Researcher: Which surface does this nanobody cover on its target, a MarR family winged helix-turn-helix transcriptional regulator from Phenylobacterium sp.? Both chains are numbered sequentially, with no antibody scheme.

The target is: MRARSSLLRALMEFHALHPGVTLHQVIAFLHVAEGEGQAVCDIAAATRFTQSTASRSLRANGPPDSDWAAMPALGLLEAYLAEWDGRSHQIFLSEKGRALCDVLDRIAGEARLLRPPGRRMSRAADAH

The starting nanobody is: EVQLVESGGGLVQAGGSLRLSCVASGITIKHNFLAWYRQPPGNERDWVATIGAIGINYADSVKGRFTVSRDNAKNTLYLQMNSLEPEDTATYYCWDFNNDIWGQGTLVTVSS

Here is the predicted structure of the unmutated complex.
């Protein structure tokens, strides 16, 4: 029986949502998770994505029944028009997005290493 | 001791339905990444469905016919199989990714 690392388990949770999920989509979601209410340009600056890549990546997290969303429409983020200009979207976690954050935080809190120290001993035995 | 035990397999006519169960003991499967696989006679084990803490996904061949779910109170993973076809004949296994444990399997036979 093999213990699974926290990072692998976290990535598998995204894969379970959609097998075609991209790294850009994951990164965009996590940036919103750390700071809700950001605009697309704020996310682009923080990630160093282009504006178009940031926009597509955020929309891919949008609700499946929304005109704002793009495929795969994971449902993890919601967009609202800013009150001050009515044109720019502010990006927030959905209820599903908050649930995923709770799961990811619990996984991360377990702090299981990719390469636990005890496994190094068995590799030395196979050299000859 | 940690175990996964599948049940609910059997012989069913094409177009019929079955519900498979996978009961976990020695571990809690709440929030675990779990999957169903199947092994047709004489073939390799194929992925069927995955259920993460919040996400669910299916192989194209079963999408719309099979539904995976879990009951945390019973520590049990389910696979509801509807509109069964002869090509669904296989031994079905549950898998807990988090602990890397497989069940022993339950045989499903779908006759024409």
């Amino acid at each position: 029986m093999r213990a699974r690392s926290s990072l692998l388990r976290a990535l598998m949770e995204f894969h379970a949502l959609h097998p075609g999920v991209t790294l850009h989509q994951v990164i965009a979601f996590l940036h919103v998770a750390e700071g809700e209410g950001q605009a697309v340009c704020d996310i682009a600056a923080a990630t160093r994505f282009t504006q178009s890549t940031a926009s597509r990546s955020l929309r891919a997290n949008g609700p499946p029944d929304s005109d704002w969303a793009a495929m795969p429409a994971l449902g993890l983020l919601e967009a609202y028009l800013a009150e001050w200009d009515g044109r720019s979207h502010q990006i927030f976690l959905s209820e599903k997005g908050r649930a995923l954050c709770d799961v990811l935080d619990r996984i991360a809190g377990e702090a299981r290493l990719l390469r636990p120290p005890g496994r190094r001993m068995s590799r030395a035995a196979d050299a000859h | 001791e940690v175990q996964l035990v599948e049940s609910g397999g059997g012989l069913v006519q094409a177009g019929g339905s079955l519900r498979l169960s996978c009961v976990a003991s020695g571990i809690t499967i709440k929030h675990n990444f779990l999957a169903w696989y199947r092994q047709p006679p004489g073939n390799e084990r194929d992925w069927v469905a995955t259920i993460g803490a919040i996400g669910i996904n299916y192989a194209d061949s079963v999408k719309g016919r099979f539904t995976v779910s879990r009951d945390n109170a019973k520590n049990t993973l389910y696979l509801q199989m509807n509109s069964l076809e002869p090509e669904d004949t296989a031994t079905y296994y549950c898998w807990d990714f988090n602990n890397d444990i497989w069940g022993q399997g339950t045989l499903v036979t779908v006759s024409s």

Modeller: It covers the target's arginine-rich N-terminal tail, M1 to R4, the following helix from L8 to L17, loop residue P19, and a second helix from K96 to R106. Every structure and binding effect here is a computational prediction, not a measurement. Each variant is compared with the template, the best design so far.

Researcher: Binder N57, in CDR2, rests against target P19. Would N57R be expected to raise or lower binding?

Modeller: Raise it, most likely, so N57R enters the template. Arginine keeps P19 and also reaches target H15 and A16, probably because its longer chain covers more of the helix end.

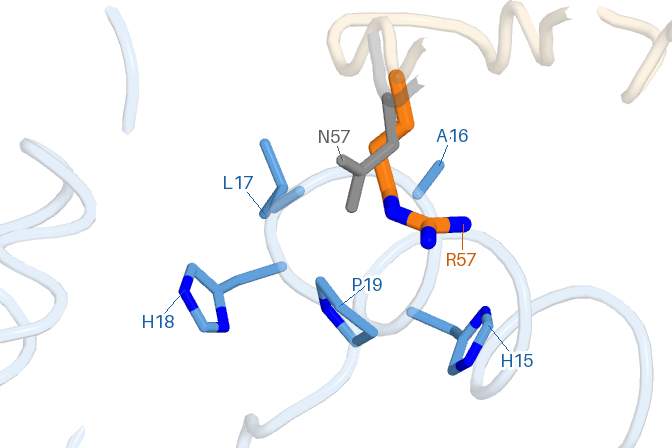
N57R beside target H15, A16 and P19, with the old side chain gray, the new one orange and target residues blue. Only one of the repeated predictions is pictured each time, with dashes for its possible hydrogen bonds; the discussion ignores those that don't recur across predictions.

Researcher: Binder F33, in CDR1, contacts target M12 and A16, while G55 in CDR2 grazes A16 and L17. F97, in CDR3, lies against target R4, L8, R9 and M12, with a backbone hydrogen bond to R4. How does F33Y/G55L/F97P alter recognition?

Modeller: Predicted recognition worsens sharply, and no reliable bound arrangement emerges. Proline removes an aromatic ring and constrains the backbone, while the other substitutions add bulk. Any of them could be responsible.

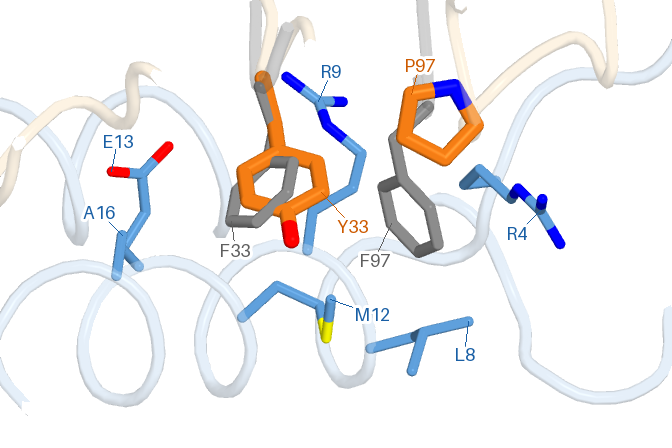
F33Y and F97P laid onto the template's pose, near target R4, L8, R9, M12 and A16.

Researcher: Suppose someone swapped in R57Y/F97Y/I101L. Binder R57 and F97 have the contacts just described, and I101 in CDR3 touches target M1. Would that be an upgrade?

Modeller: No, a large predicted downgrade. Y57 retains only target P19, Y97 loses R9, and L101 hardly reaches M1. The interface thins in three places, so the blame cannot be assigned.

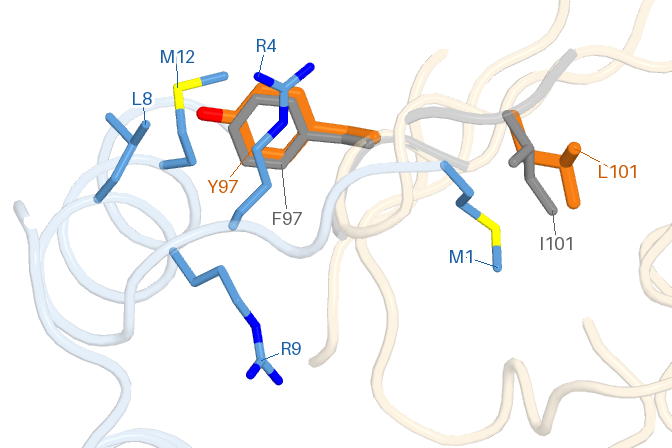
F97Y and I101L with target M1, R4, L8, R9 and M12.

Researcher: Binder I54, in CDR2, nestles among target L17, K96, A99 and L100. Would leaving I54P off the panel mean missing a better binder?

Modeller: No, predicted binding falls steeply, and the nanobody cannot be placed with confidence. Proline probably fills this largely hydrophobic patch poorly and may distort the loop.

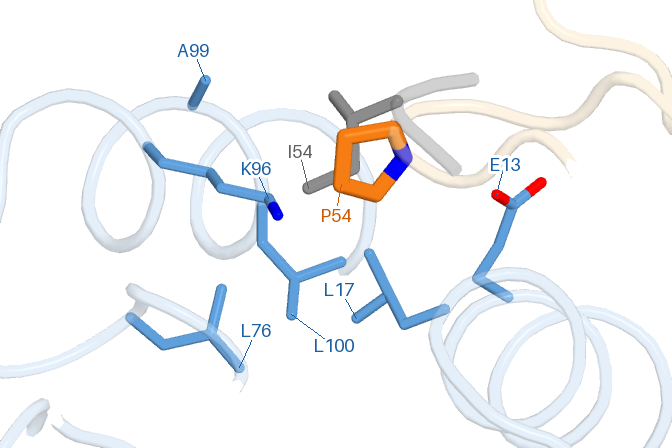
I54P laid onto the template's pose, near target L17, K96, A99 and L100.

Researcher: With F97V alone, replacing the ring against target R4, L8, R9 and M12, does the binder hold on any differently?

Modeller: Yes, it is predicted to lose much of its hold, with no dependable docking. Valine is hydrophobic too, but probably too short to span the tail and helix.

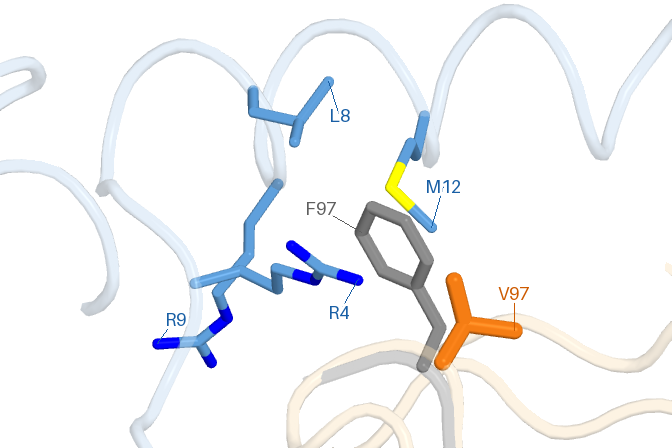
F97V with target R4, L8, R9 and M12.

Researcher: Binder I27, in CDR1, touches target M1, F97 sits between tail and helix, and D100 in CDR3 forms a salt bridge with target R4. Should I27G/F97E/D100I raise or lower binding?

Modeller: Lower it greatly, by prediction. E97 pairs with target R4 but gives up L8 and R9. I100 lies along R2, A3 and R4 without a charge to offer, and G27 has no lasting contact. Binder N98 gains a hydrogen bond to R9, while N99 loses M1. The new polar contacts apparently cannot cover the combined losses.

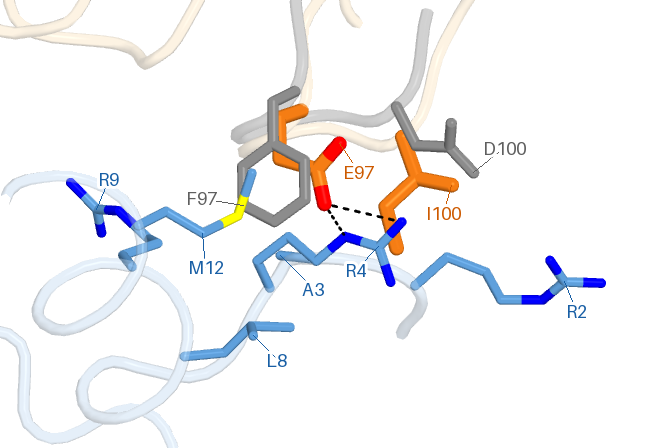
F97E and D100I with target R2, A3, R4, L8, R9 and M12.

Researcher: How does F33M, replacing the binder's ring against target M12 and A16, alter recognition?

Modeller: Predicted recognition improves, and F33M joins the template. Methionine keeps target M12 and trades A16 for E13, while binder R57 gains a hydrogen bond to H15. A nonaromatic chain may settle against this helix more easily than a rigid ring.

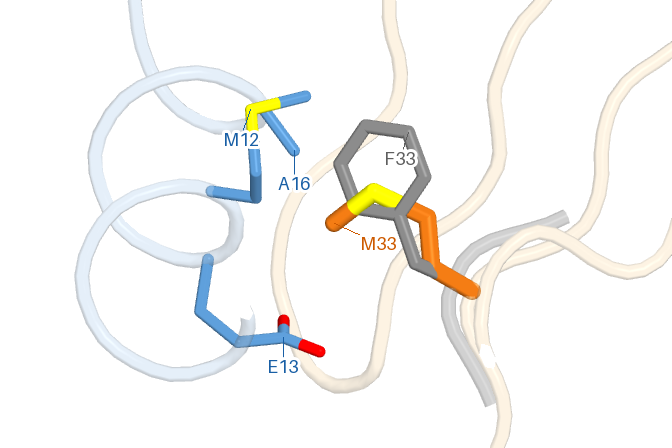
F33M with target M12, E13 and A16.

Researcher: Would F97Y by itself be an upgrade over the phenylalanine touching target R4, L8, R9 and M12?

Modeller: No, more of a wash in the predictions, so F97 stays. Tyrosine keeps R4, L8, M12 and the backbone bond, though the R9 contact and binder R57's bond to H15 disappear. The ring seems to be what matters. This points to R57Y, I101L or the combination in the earlier triple, although the template has changed since.

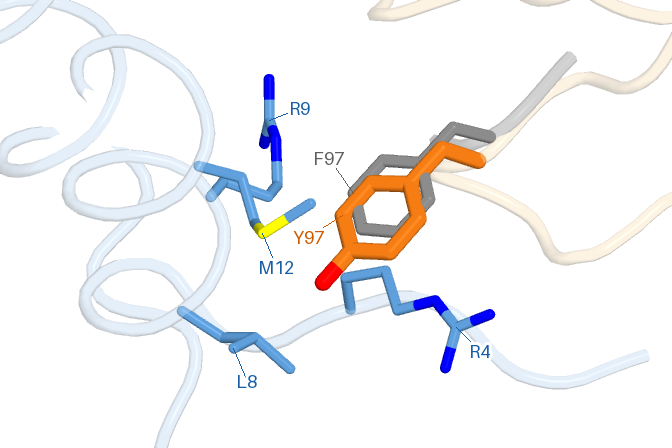
F97Y with target R4, L8, R9 and M12.

Researcher: Binder M33 lies against target M12 and E13. Would omitting M33S mean missing a better binder?

Modeller: No, binding is expected to decline. Serine makes a hydrogen bond to E13 but no longer covers M12, and that hydrophobic contact is probably worth more.

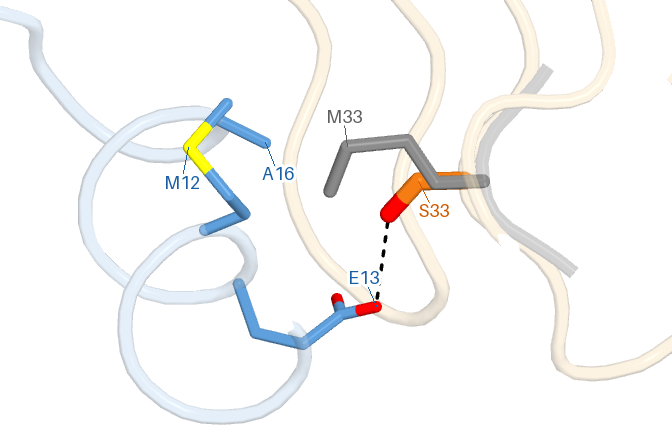
M33S with target M12, E13 and A16.

Researcher: Binder R57 contacts target H15, A16 and P19, with a hydrogen bond to H15. Does R57Q change the hold?

Modeller: Not really; the predicted hold is the same, and R57 remains. Glutamine touches A16 and hydrogen bonds to the backbone of target A16 and L17. Those bonds may compensate, and the positive charge looks dispensable.

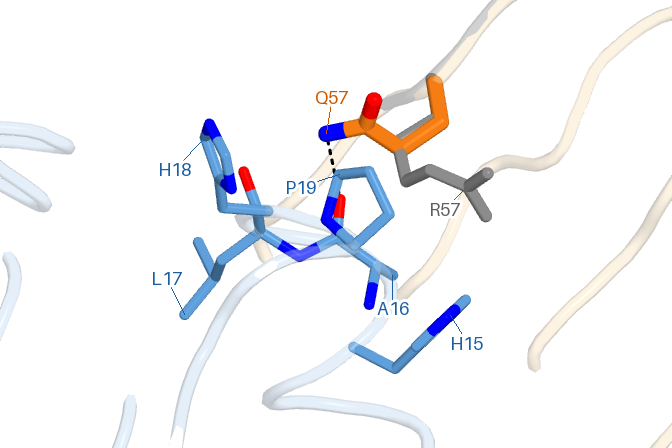
R57Q with target H15, A16, L17 and P19.

Researcher: Binder N99, in CDR3, touches target M1 and makes a backbone-to-backbone hydrogen bond with R2. Would N99M raise or lower binding?

Modeller: Neither; it would likely leave binding unchanged, so N99 is kept. Methionine contacts target M1 and A3 but lacks the R2 bond, perhaps an even trade.

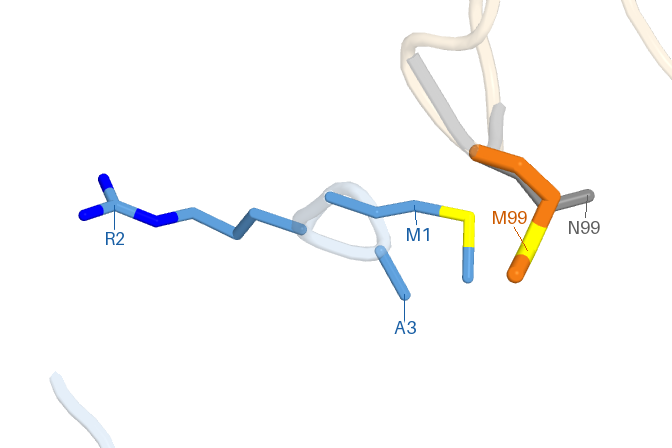
N99M with target M1, R2 and A3.

Researcher: Binder N32, in CDR1, has no consistent target partner. I54 touches target L17, K96, A99, L100 and V103. N98, in CDR3, touches target R9 and bonds backbone to backbone with R4. How does N32D/I54L/N98D alter recognition?

Modeller: It improves in the model, and all three enter the template. D32 forms a salt bridge with target R2, D98 bridges R2 and R9 with its backbone bond shifted to A3, and L54 keeps just A99 and L100. Binder H31 gains a backbone bond to R9, while V2 and N99 release M1 and N99 loses its R2 bond. Acids matching the arginines are a plausible explanation, but no substitution is isolated here.

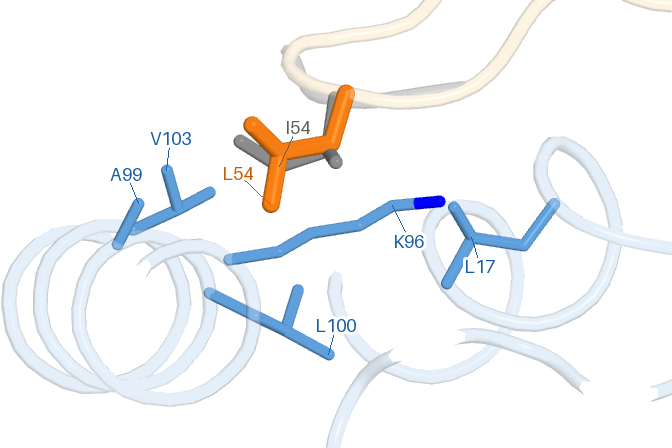
I54L with target L17, K96, A99, L100 and V103.

Researcher: Suppose D98E replaced the binder aspartate that bridges target R2 and R9. Is that an upgrade?

Modeller: No, a predicted downgrade. Glutamate keeps the R9 salt bridge but loses R2, and its backbone bond moves to target R4. Binder H31's bond to R9 also goes. The charge is identical, so the extra length probably spoils the geometry.

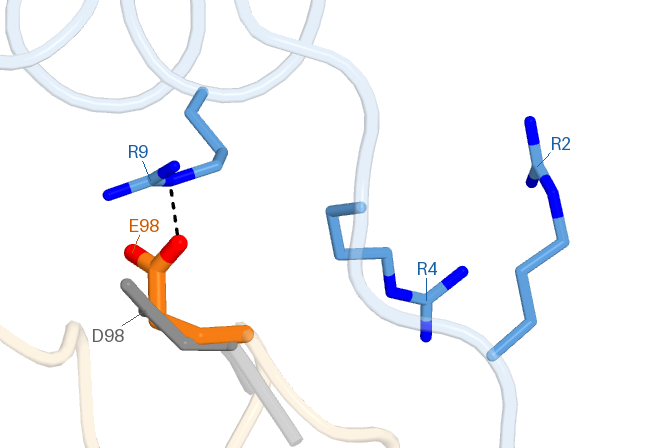
D98E with target R2, R4 and R9.

Researcher: Binder D32 pairs with target R2, D98 with R2 and R9, and D100 with R4. Would skipping D32F/D98T/D100N mean missing a better binder?

Modeller: No, predicted binding drops a long way. F32 only brushes target R9, while T98 stays against R9 and N100 against R4, but all their salt bridges vanish. Binder H31 also loses hydrogen bonds to R9 and R106. The acids appear important as a group, though their individual shares are unknown.

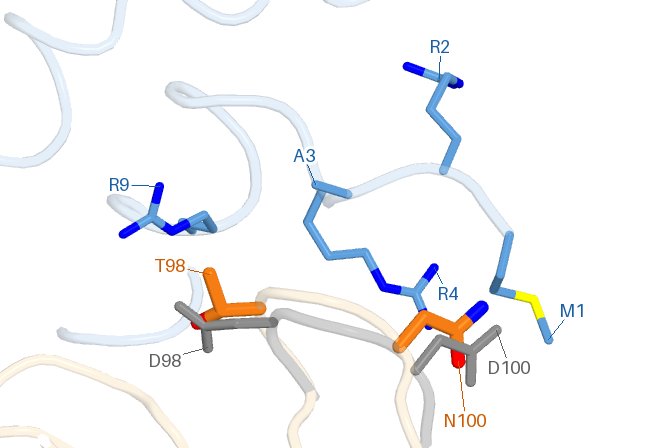
D98T and D100N with target R2, A3, R4 and R9.

Researcher: Binder R57 lies against target H15, A16 and P19. With R57I, does the binder hold on differently?

Modeller: Not really; binding is computed to be about the same, so R57 stays. Isoleucine contacts A16 and P19 without H15. Arginine, glutamine and isoleucine all reach A16, which the original asparagine did not, so that reach may matter more than polarity.

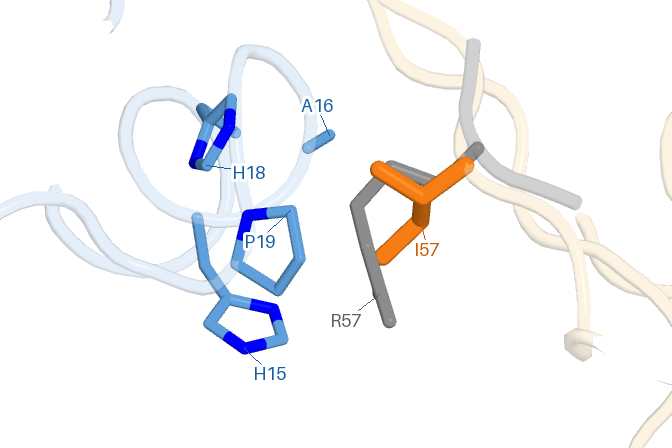
R57I with target H15, A16 and P19.

Researcher: Binder M33 now touches target R9, M12 and E13. Would M33L raise or lower binding?

Modeller: Neither, most likely, and M33 is retained. Leucine touches only M12, which suggests that covering it with an aliphatic side chain is this position's main job.

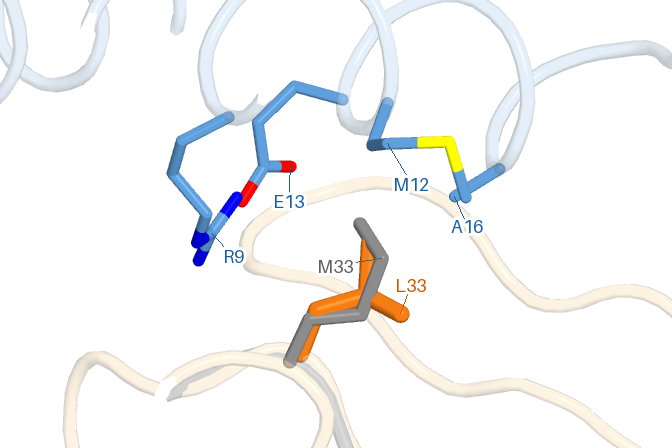
M33L with target R9, M12, E13 and A16.

Researcher: Which design comes out best overall?

Modeller: The one carrying N32D/F33M/I54L/N57R/N98D. It is predicted to bind far better than the start, with a confidently modelled interface.

Its sequence is: EVQLVESGGGLVQAGGSLRLSCVASGITIKHDMLAWYRQPPGNERDWVATIGALGIRYADSVKGRFTVSRDNAKNTLYLQMNSLEPEDTATYYCWDFDNDIWGQGTLVTVSS

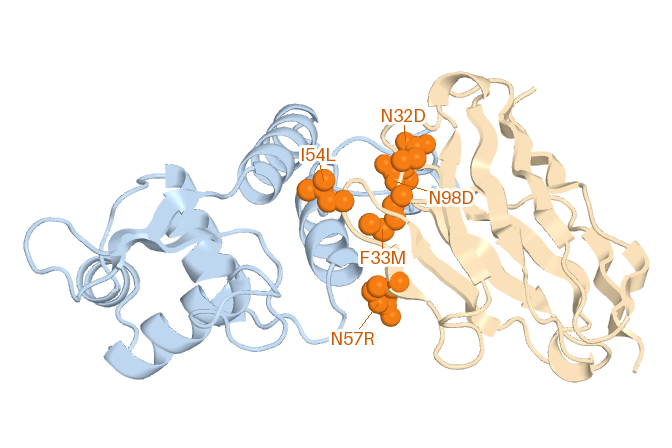
The whole final complex, with the target pale blue, the binder pale orange and side chains that differ from the start as orange spheres.

Researcher: So what does this target want from a binder?

Modeller: The predictions favor an aromatic ring at binder 97, phenylalanine or tyrosine, between the target's tail and its L8 and M12. Around it they favor aspartates at binder 32, 98 and 100, facing target R2, R9 and R4. Binder 33 does best with methionine or leucine against target M12. Binder 54 accommodates isoleucine or leucine against target A99 and L100, and 57 accepts arginine, glutamine or isoleucine reaching target A16. Binder H31 and A53, never varied, add backbone bonds to target R9 and E13.

The predictions argue against valine at binder 97, proline at 54, serine at 33, glutamate at 98, and removing the three acids together.